# Mutations at the interface of a minibinder and an SRPBCC family protein

The target was an SRPBCC family protein from Actinomycetes.

Target sequence: MTRWSIAWTGSHEVVVDATPDQIWAVLTDVTRIAEWSHECRSAEWLDGAAGPEVGARFRGNNKVGRFGWSRVCTVTELEPGRTFAYRTDGGIPPDSTAWTFRLEPQFGGTRVTQSYEILKFARWMELATIALVPPHRDRSAALREDLLRLGDVAAGTDAVQN

Starting binder sequence: EQSFYFTVDLNDDDDDDDDFYVEIPINDGPLRITFDVSPPTYPNTYKTFEFKVEDDDERYIITFSIVDYDPDDNTFKLKVTSTEEDDDD

In silico complex, binder last:
């Protein structure tokens, strides 16, 4: 029996002092993801895409500790000022994770929820990932800190109408 | 044989220890495999470590290999491969 596994789902939320439009402008500009994400160090739109739309693809270049990896992401849901979602794909061997951000205005700011669900992940890859990137086993604290930084970046940003 | 890769940044080391290692979770505690990454000994290969997971009689052997050292970035690729013993349905 093994106790070694990565959390296949997660959901984290914070209330931040920025408007939904301010957060949306930073969140959907994937070239700015490194300003707030603990693991994604750069990202670029692919295939001539200039910005977010359903079906648009971007590459995220990630690093935790000394270990880096890349994933191609496809935008799966885009509700302006409310929902931004994408799915990552690893190729061969296949692995895939669905990520969703939701924005809800409320008293004192905006509630930002980030959730994920691992859709495919071979067991041998999971074990190797735990060995090489131990923090990946439970990303909950790091992901929550990401949301706080997103709020801080957004508070200094002009909103973009959608 | 299936494989995937990590890019390993040799510059990202916060302690005085120049060794690079990985730890494999096993029943007796993590097995540490230490690489000597001092110049000029790239790439390194190491013995296959048998890392058995029994799930409906499936077993895996996971191998780690250092490949593709890039001296400009001081990075290498860590190739992770698995040899599966599949059960027939």
């Amino acid at each position: 029996m093994t106790r070694w596994s990565i959390a296949w789902t997660g959901s984290h939320e914070v209330v931040v002092d920025a408007t939904p439009d301010q957060i949306w402008a930073v969140l959907t500009d994937v070239t700015r993801i490194a300003e707030w994400s603990h693991e994604c160090r750069s990202a670029e739109w692919l295939d001539g895409a200039a910005g977010p739309e359903v079906g648009a693809r971007f590459r995220g270049n990630n690093k935790v500790g000394r270990f880096g990896w890349s994933r191609v992401c496809t935008v799966t849901e885009l509700e302006p000022g409310r929902t931004f979602a994408y799915r990552t794909d690893g190729g061969i061997p296949p692995d895939s994770t669905a990520w969703t951000f939701r924005l809800e205005p409320q008293f004192g700011g905006t509630r930002v929820t980030q959730s994920y669900e691992i859709l495919k992940f071979a067991r041998w890859m999971e074990l190797a990932t735990i060995a090489l990137v131990p923090p990946h086993r439970d990303r909950s604290a790091a992901l929550r800190e990401d949301l706080l930084r997103l709020g801080d970046v957004a508070a200094g940003t002009d909103a973009v109408q959608n | 044989e299936q494989s995937f890769y990590f890019t390993v940044d040799l510059n990202d080391d916060d302690d005085d220890d120049d060794d690079f290692y990985v730890e494999i979770p096993i029943n007796d505690g993590p097995l540490r495999i230490t690489f000597d990454v001092s110049p000029p000994t790239y790439p390194n290969t190491y013995k296959t470590f048998e890392f058995k997971v029994e799930d409906d009689d499936e077993r895996y052997i996971i191998t780690f290999s250092i490949v593709d050292y890039d001296p400009d970035d001081n990075t290498f690729k860590l190739k992770v491969t698995s040899t599966e013993e599949d059960d027939d349905d």

All structures and outcomes came from comparing computed predictions, and none was measured.

## The loop after strand 2

Given serine in place of Pro25 and glycine in place of Ser82, the binder was expected to surpass the starting design in binding. Both positions largely withdrew from the target, 25 from its Trp4 and 82 from its Trp124, while binder Val22, Ile24 and Val53 gained contacts. The smaller residues may have let the binder settle differently. This variant became the parent.

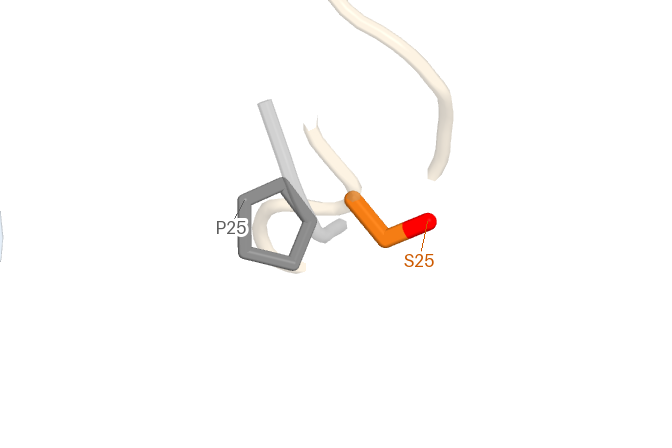
Serine in place of binder Pro25, with the old binder overlaid on the new pose and no target residue near enough to draw (in close-ups, old side chains are gray, new ones orange and target residues blue). Only one of the repeated predictions is pictured each time, with dashes for its possible hydrogen bonds; the discussion ignores those that don't recur across predictions.

Methionine in place of Ile26, with isoleucine in place of Phe51, appeared to leave predicted binding about the same. Position 26 traded target Ala131 for a glancing contact with target Trp4, and position 51 lost target Leu127. The parent was retained.

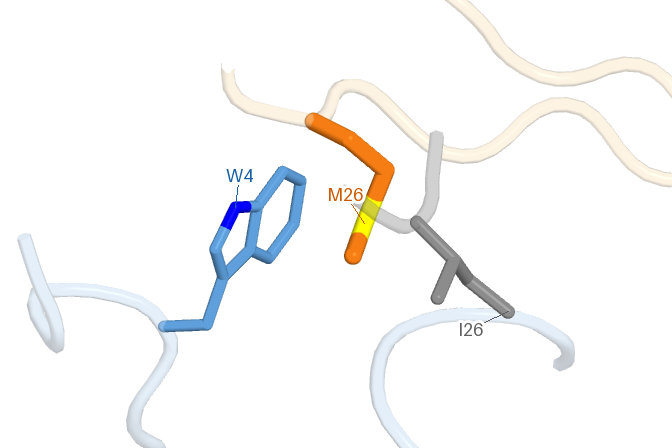
Methionine in place of binder Ile26 near target Trp4, with the old binder overlaid on the new pose.

## The sheet and its flanking loops

With leucine in place of Phe4 and asparagine in place of Val80, predicted binding fell sharply. Both original residues, on strands 1 and 6, had lain against target Trp124. The variant could not be placed reliably, so the cost of a polar amide in this nonpolar patch remained an inference.

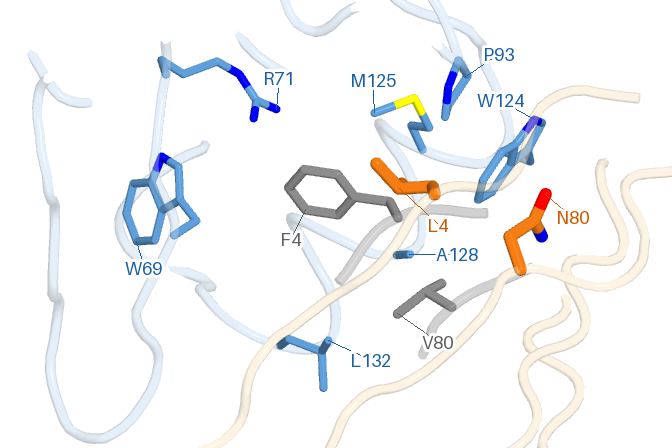
Leucine and asparagine in place of binder Phe4 and Val80, overlaid on the parent's pose near target Trp69, Trp124 and Met125.

Given tryptophan in place of both Gln2 and Asp12, the next variant was expected to fall short of the parent. Binder Trp2 reached target Pro94 as well as Pro93, but binder loop positions 12 and 13 lost their salt bridges to target Lys63 and Arg66. The added packing may not have repaid the lost charge pairing.

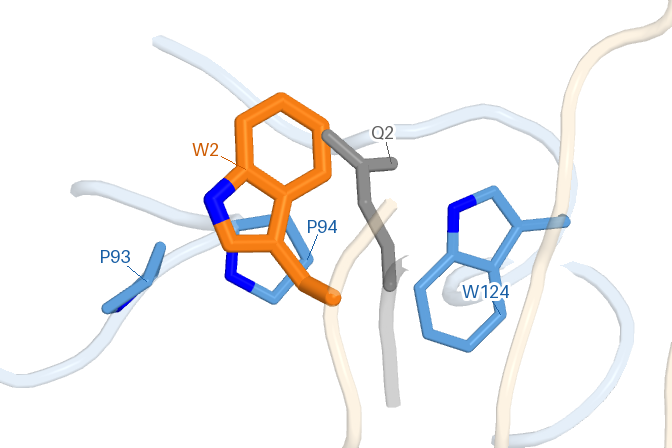
Tryptophan in place of binder Gln2, with target Pro93, Pro94 and Trp124.

Methionine in place of Ile62, with tryptophan in place of Val80, appeared to impair predicted binding severely. Both positions had contacted target Trp124, and no dependable complex emerged. A bulky indole could have crowded the target helix, although neither mutation was tested alone.

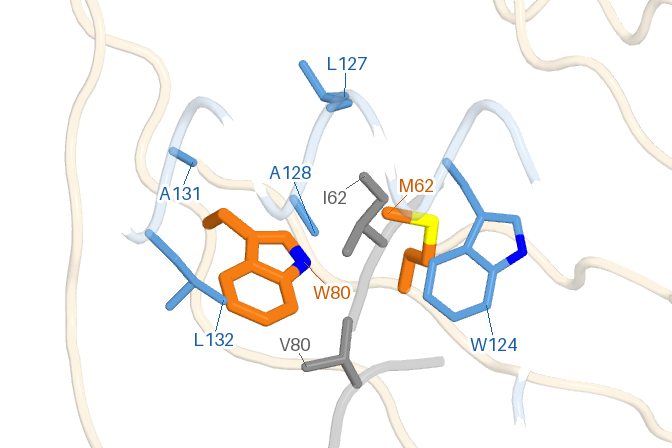
Methionine and tryptophan in place of binder Ile62 and Val80, with target Trp124, Leu127 and Ala128.

With glutamate in place of Ile24 and serine in place of Gly82, predicted binding dropped steeply and the pose became uncertain. Binder Ile24 on strand 2 had rested on target Ala131 and Leu132. Since serine merely restored the starting residue, a charge against this nonpolar surface seemed the likelier main cause.

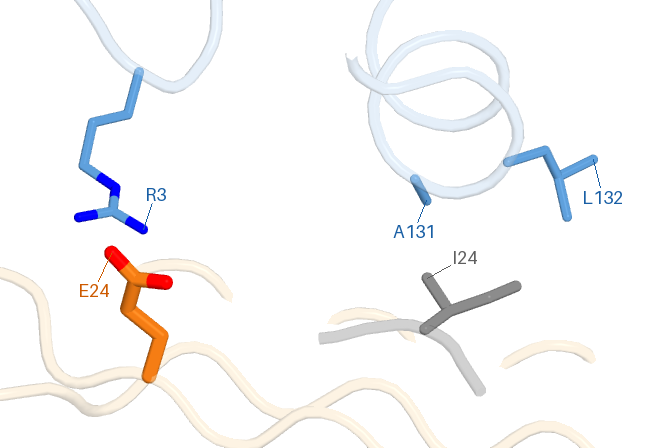
Glutamate in place of binder Ile24, overlaid on the parent's pose near target Arg3, Ala131 and Leu132.

Given serine in place of Asp9, glutamate in place of Asp12, valine in place of Phe20 and isoleucine in place of Val53, the variant was expected roughly to equal the parent, which was kept. Position 9 lost its salt bridge to target Lys63 but preserved its backbone hydrogen bond with target Arg66, while binder Glu12 still paired with that lysine. These surviving interactions may have sufficed.

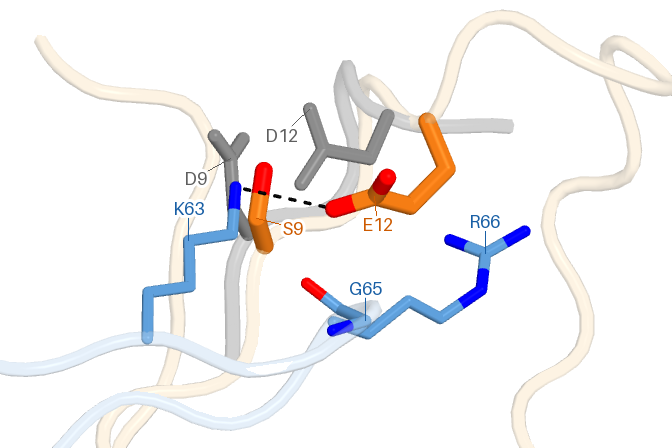
Serine and glutamate in place of binder Asp9 and Asp12, with target Lys63, Gly65 and Arg66.

Serine in place of Phe20, with leucine in place of Gly82, appeared to weaken modelled binding greatly. Binder Phe20 had leaned on target Arg66, and Gly82 had only grazed target Trp124. Leucine may have lacked room there, but no trustworthy pose was available to check this.

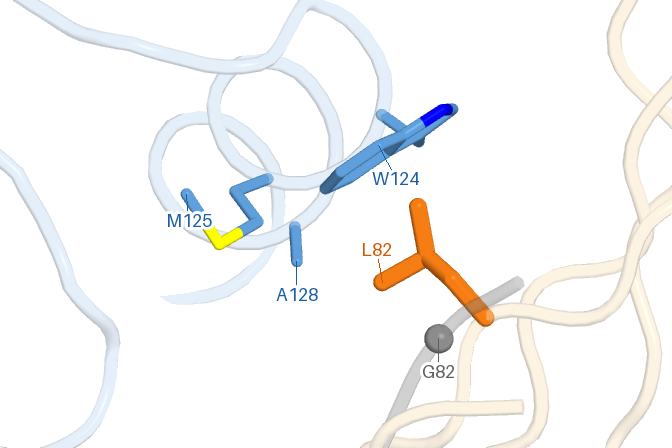
Leucine in place of binder Gly82, with target Trp124, Met125 and Ala128.

With glutamate in place of Asp12 and tryptophan in place of Thr81, predicted binding went far down, leaving the complex unresolved. Binder Thr81 had made only marginal contact with target Trp124. Because the glutamate had been tolerated in an earlier step, suspicion fell on the large ring added to strand 6.

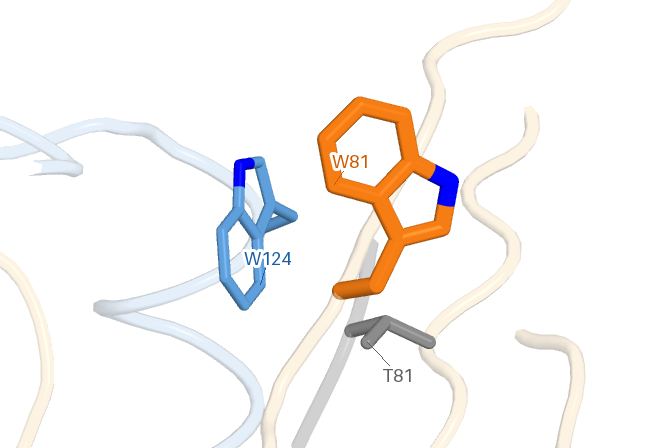
Tryptophan in place of binder Thr81, overlaid on the parent's pose near target Trp124.

Given asparagine in place of Asp9 and arginine in place of Tyr60, the variant was expected to bind less well than the parent. Position 9 lost both its salt bridge and its backbone pairing. On strand 5, tyrosine had spanned target Arg123, Trp124 and Leu127, whereas arginine met only the leucine. Either loss could have contributed.

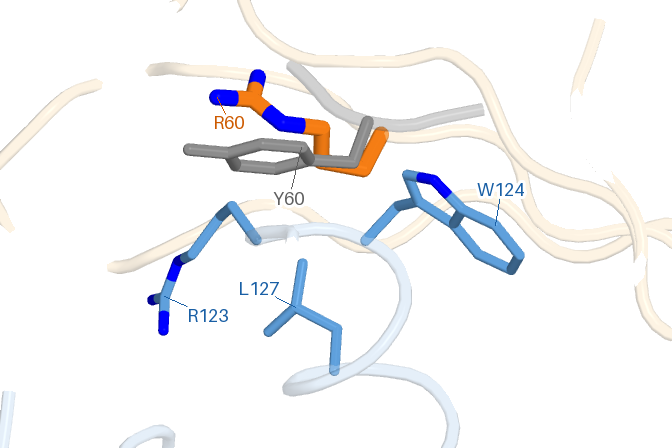
Arginine in place of binder Tyr60, with target Arg123, Trp124 and Leu127.

## Strand 1 and the rim of the interface

Alanine in place of Ser3, with methionine in place of Ile26, appeared to improve predicted binding, and both were carried forward. Position 3 remained peripheral, while position 26 moved from target Ala131 onto target Trp4, Leu127 and Ile130. Flexible, nonpolar methionine plausibly suited this patch. It had not packed there when paired with binder Ile51, so any benefit seemed to depend on context.

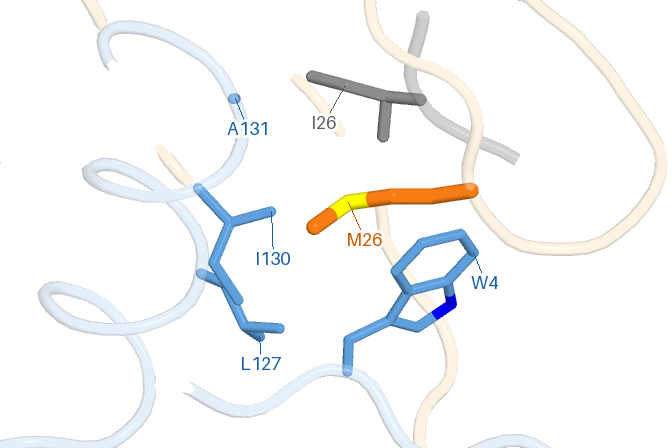
Methionine in place of binder Ile26, with target Trp4, Leu127, Ile130 and Ala131.

With lysine in place of Val8, tyrosine in place of Asp9, alanine in place of Ser25 and glutamate in place of Asp55, predicted binding declined drastically and no reliable arrangement was found. Binder Val8 had contacted target Arg66 and Phe67, and Asp9 had paired with target Lys63. Adding a positive charge and removing a negative one probably suited this basic stretch poorly.

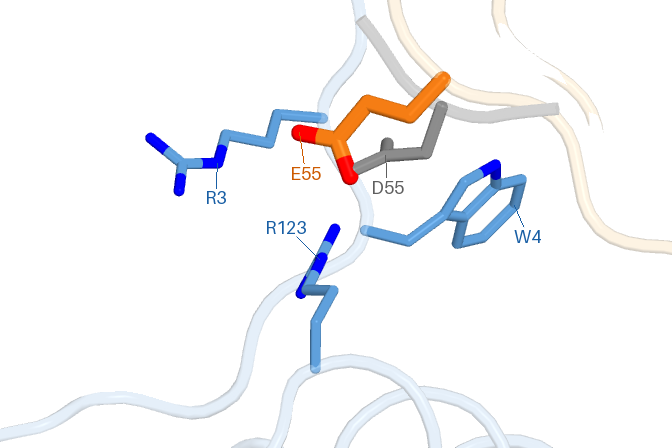
Glutamate in place of binder Asp55, overlaid on the parent's pose near target Arg3, Trp4 and Arg123.

Given tyrosine in place of Val8 and isoleucine in place of Leu78, the variant was expected to trail the parent. Tyrosine reached only the target residues that valine had, and position 78 shifted from target Leu132 to Phe67. Poorer coverage of that leucine was one possible explanation.

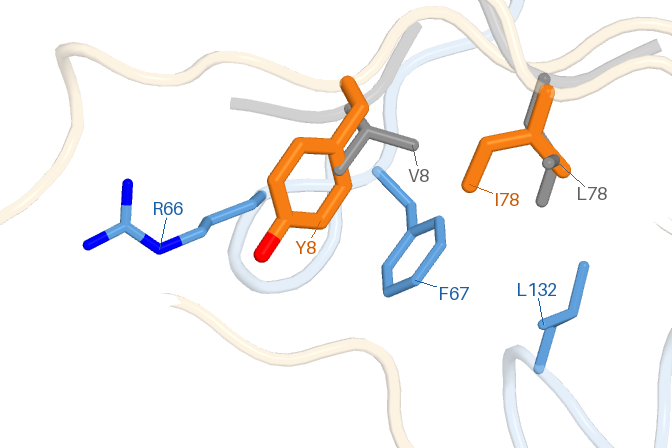
Tyrosine and isoleucine in place of binder Val8 and Leu78, with target Arg66, Phe67 and Leu132.

Proline in place of Gln2, methionine in place of Phe4, glutamate in place of Asn11 and leucine in place of Ile62 together appeared to strengthen predicted binding, giving a new parent. Binder Pro2 settled against target Ile92 and Pro93. Binder Met4 gave up several of phenylalanine's contacts but, like Leu62, gained target Trp124, while position 11 still made no lasting contact. Better nonpolar fit was a plausible cause, though no single mutation could be credited.

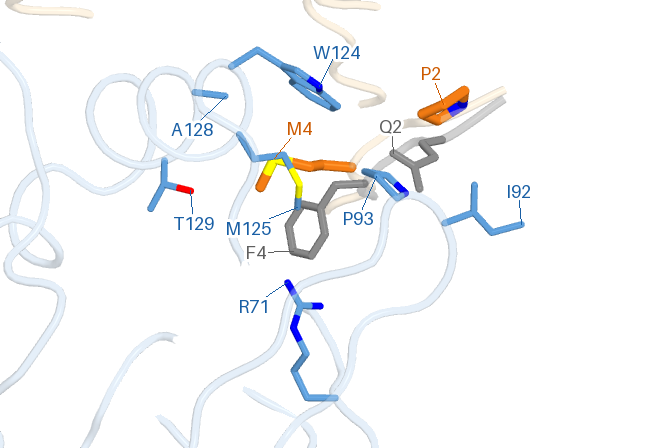
Proline and methionine in place of binder Gln2 and Phe4, with target Ile92, Pro93, Trp124 and Met125.

With lysine in place of Glu1 and aspartate in place of Asn27, predicted binding went down. Binder Asp27 formed a new salt bridge with target Arg3, but neighbouring Met26 lost target Ile130 and Ala131. The charge pair may have drawn the loop away from more useful packing.

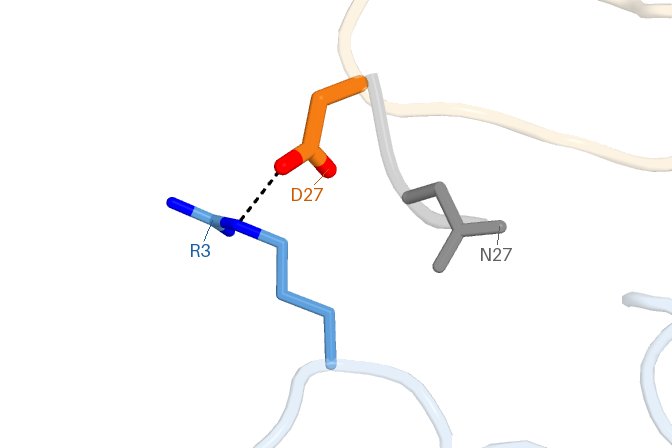
Aspartate in place of binder Asn27 near target Arg3, with the old binder overlaid on the new pose.

Given valine in place of Phe20 and lysine in place of Thr83, the variant was expected to surpass the parent, and both mutations were kept. Position 20 released target Arg66, against which binder Asp9 now packed, and Lys83 only brushed target Trp124. These contacts did not clearly explain the gain.

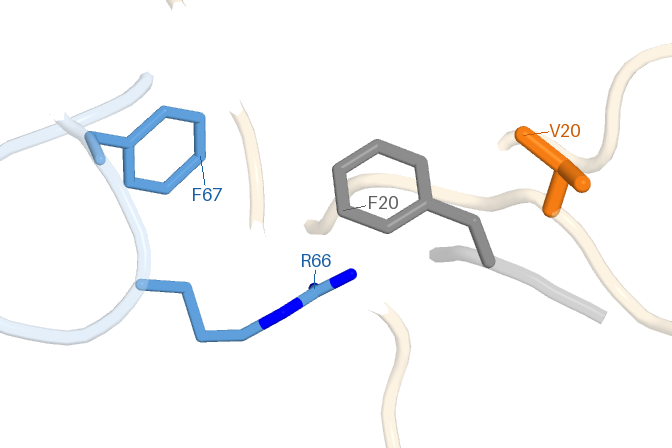
Valine in place of binder Phe20, with target Arg66 and Phe67.

## The whole interface

That step gave the best design, which was predicted to bind far better than the start. It carried Pro2, Ala3, Met4, Glu11, Val20, Ser25, Met26, Leu62, Gly82 and Lys83.

Final binder sequence: EPAMYFTVDLEDDDDDDDDVYVEISMNDGPLRITFDVSPPTYPNTYKTFEFKVEDDDERYILTFSIVDYDPDDNTFKLKVTGKEEDDDD

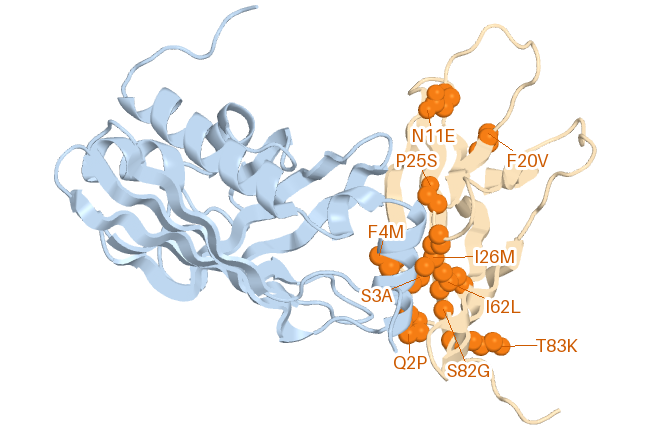
The final complex, with the target pale blue, the binder pale orange and side chains that differ from the start as orange spheres.

The predictions favored a binder whose strand 1 paired with the target backbone, through Thr7 to target Gly68 and Asp9 to target Arg66, with nonpolar Phe6 and Val8 covering target Phe67. Acidic side chains suited the target's basic edges: in the final complex, binder Asp9, Glu11 and Asp55 paired with target Lys63, Arg66 and Arg123, respectively.

Along the target helix from Trp124 to Leu132, they favored medium-sized nonpolar residues at binder positions 4, 22, 24, 26, 62 and 78, alongside aromatic Tyr60 and Phe64. They disfavored variants with added bulk at binder positions 80 to 82, a polar residue at 80, an acid at 24, or a positive charge at 8 or 60, although each of these was tested only alongside other mutations.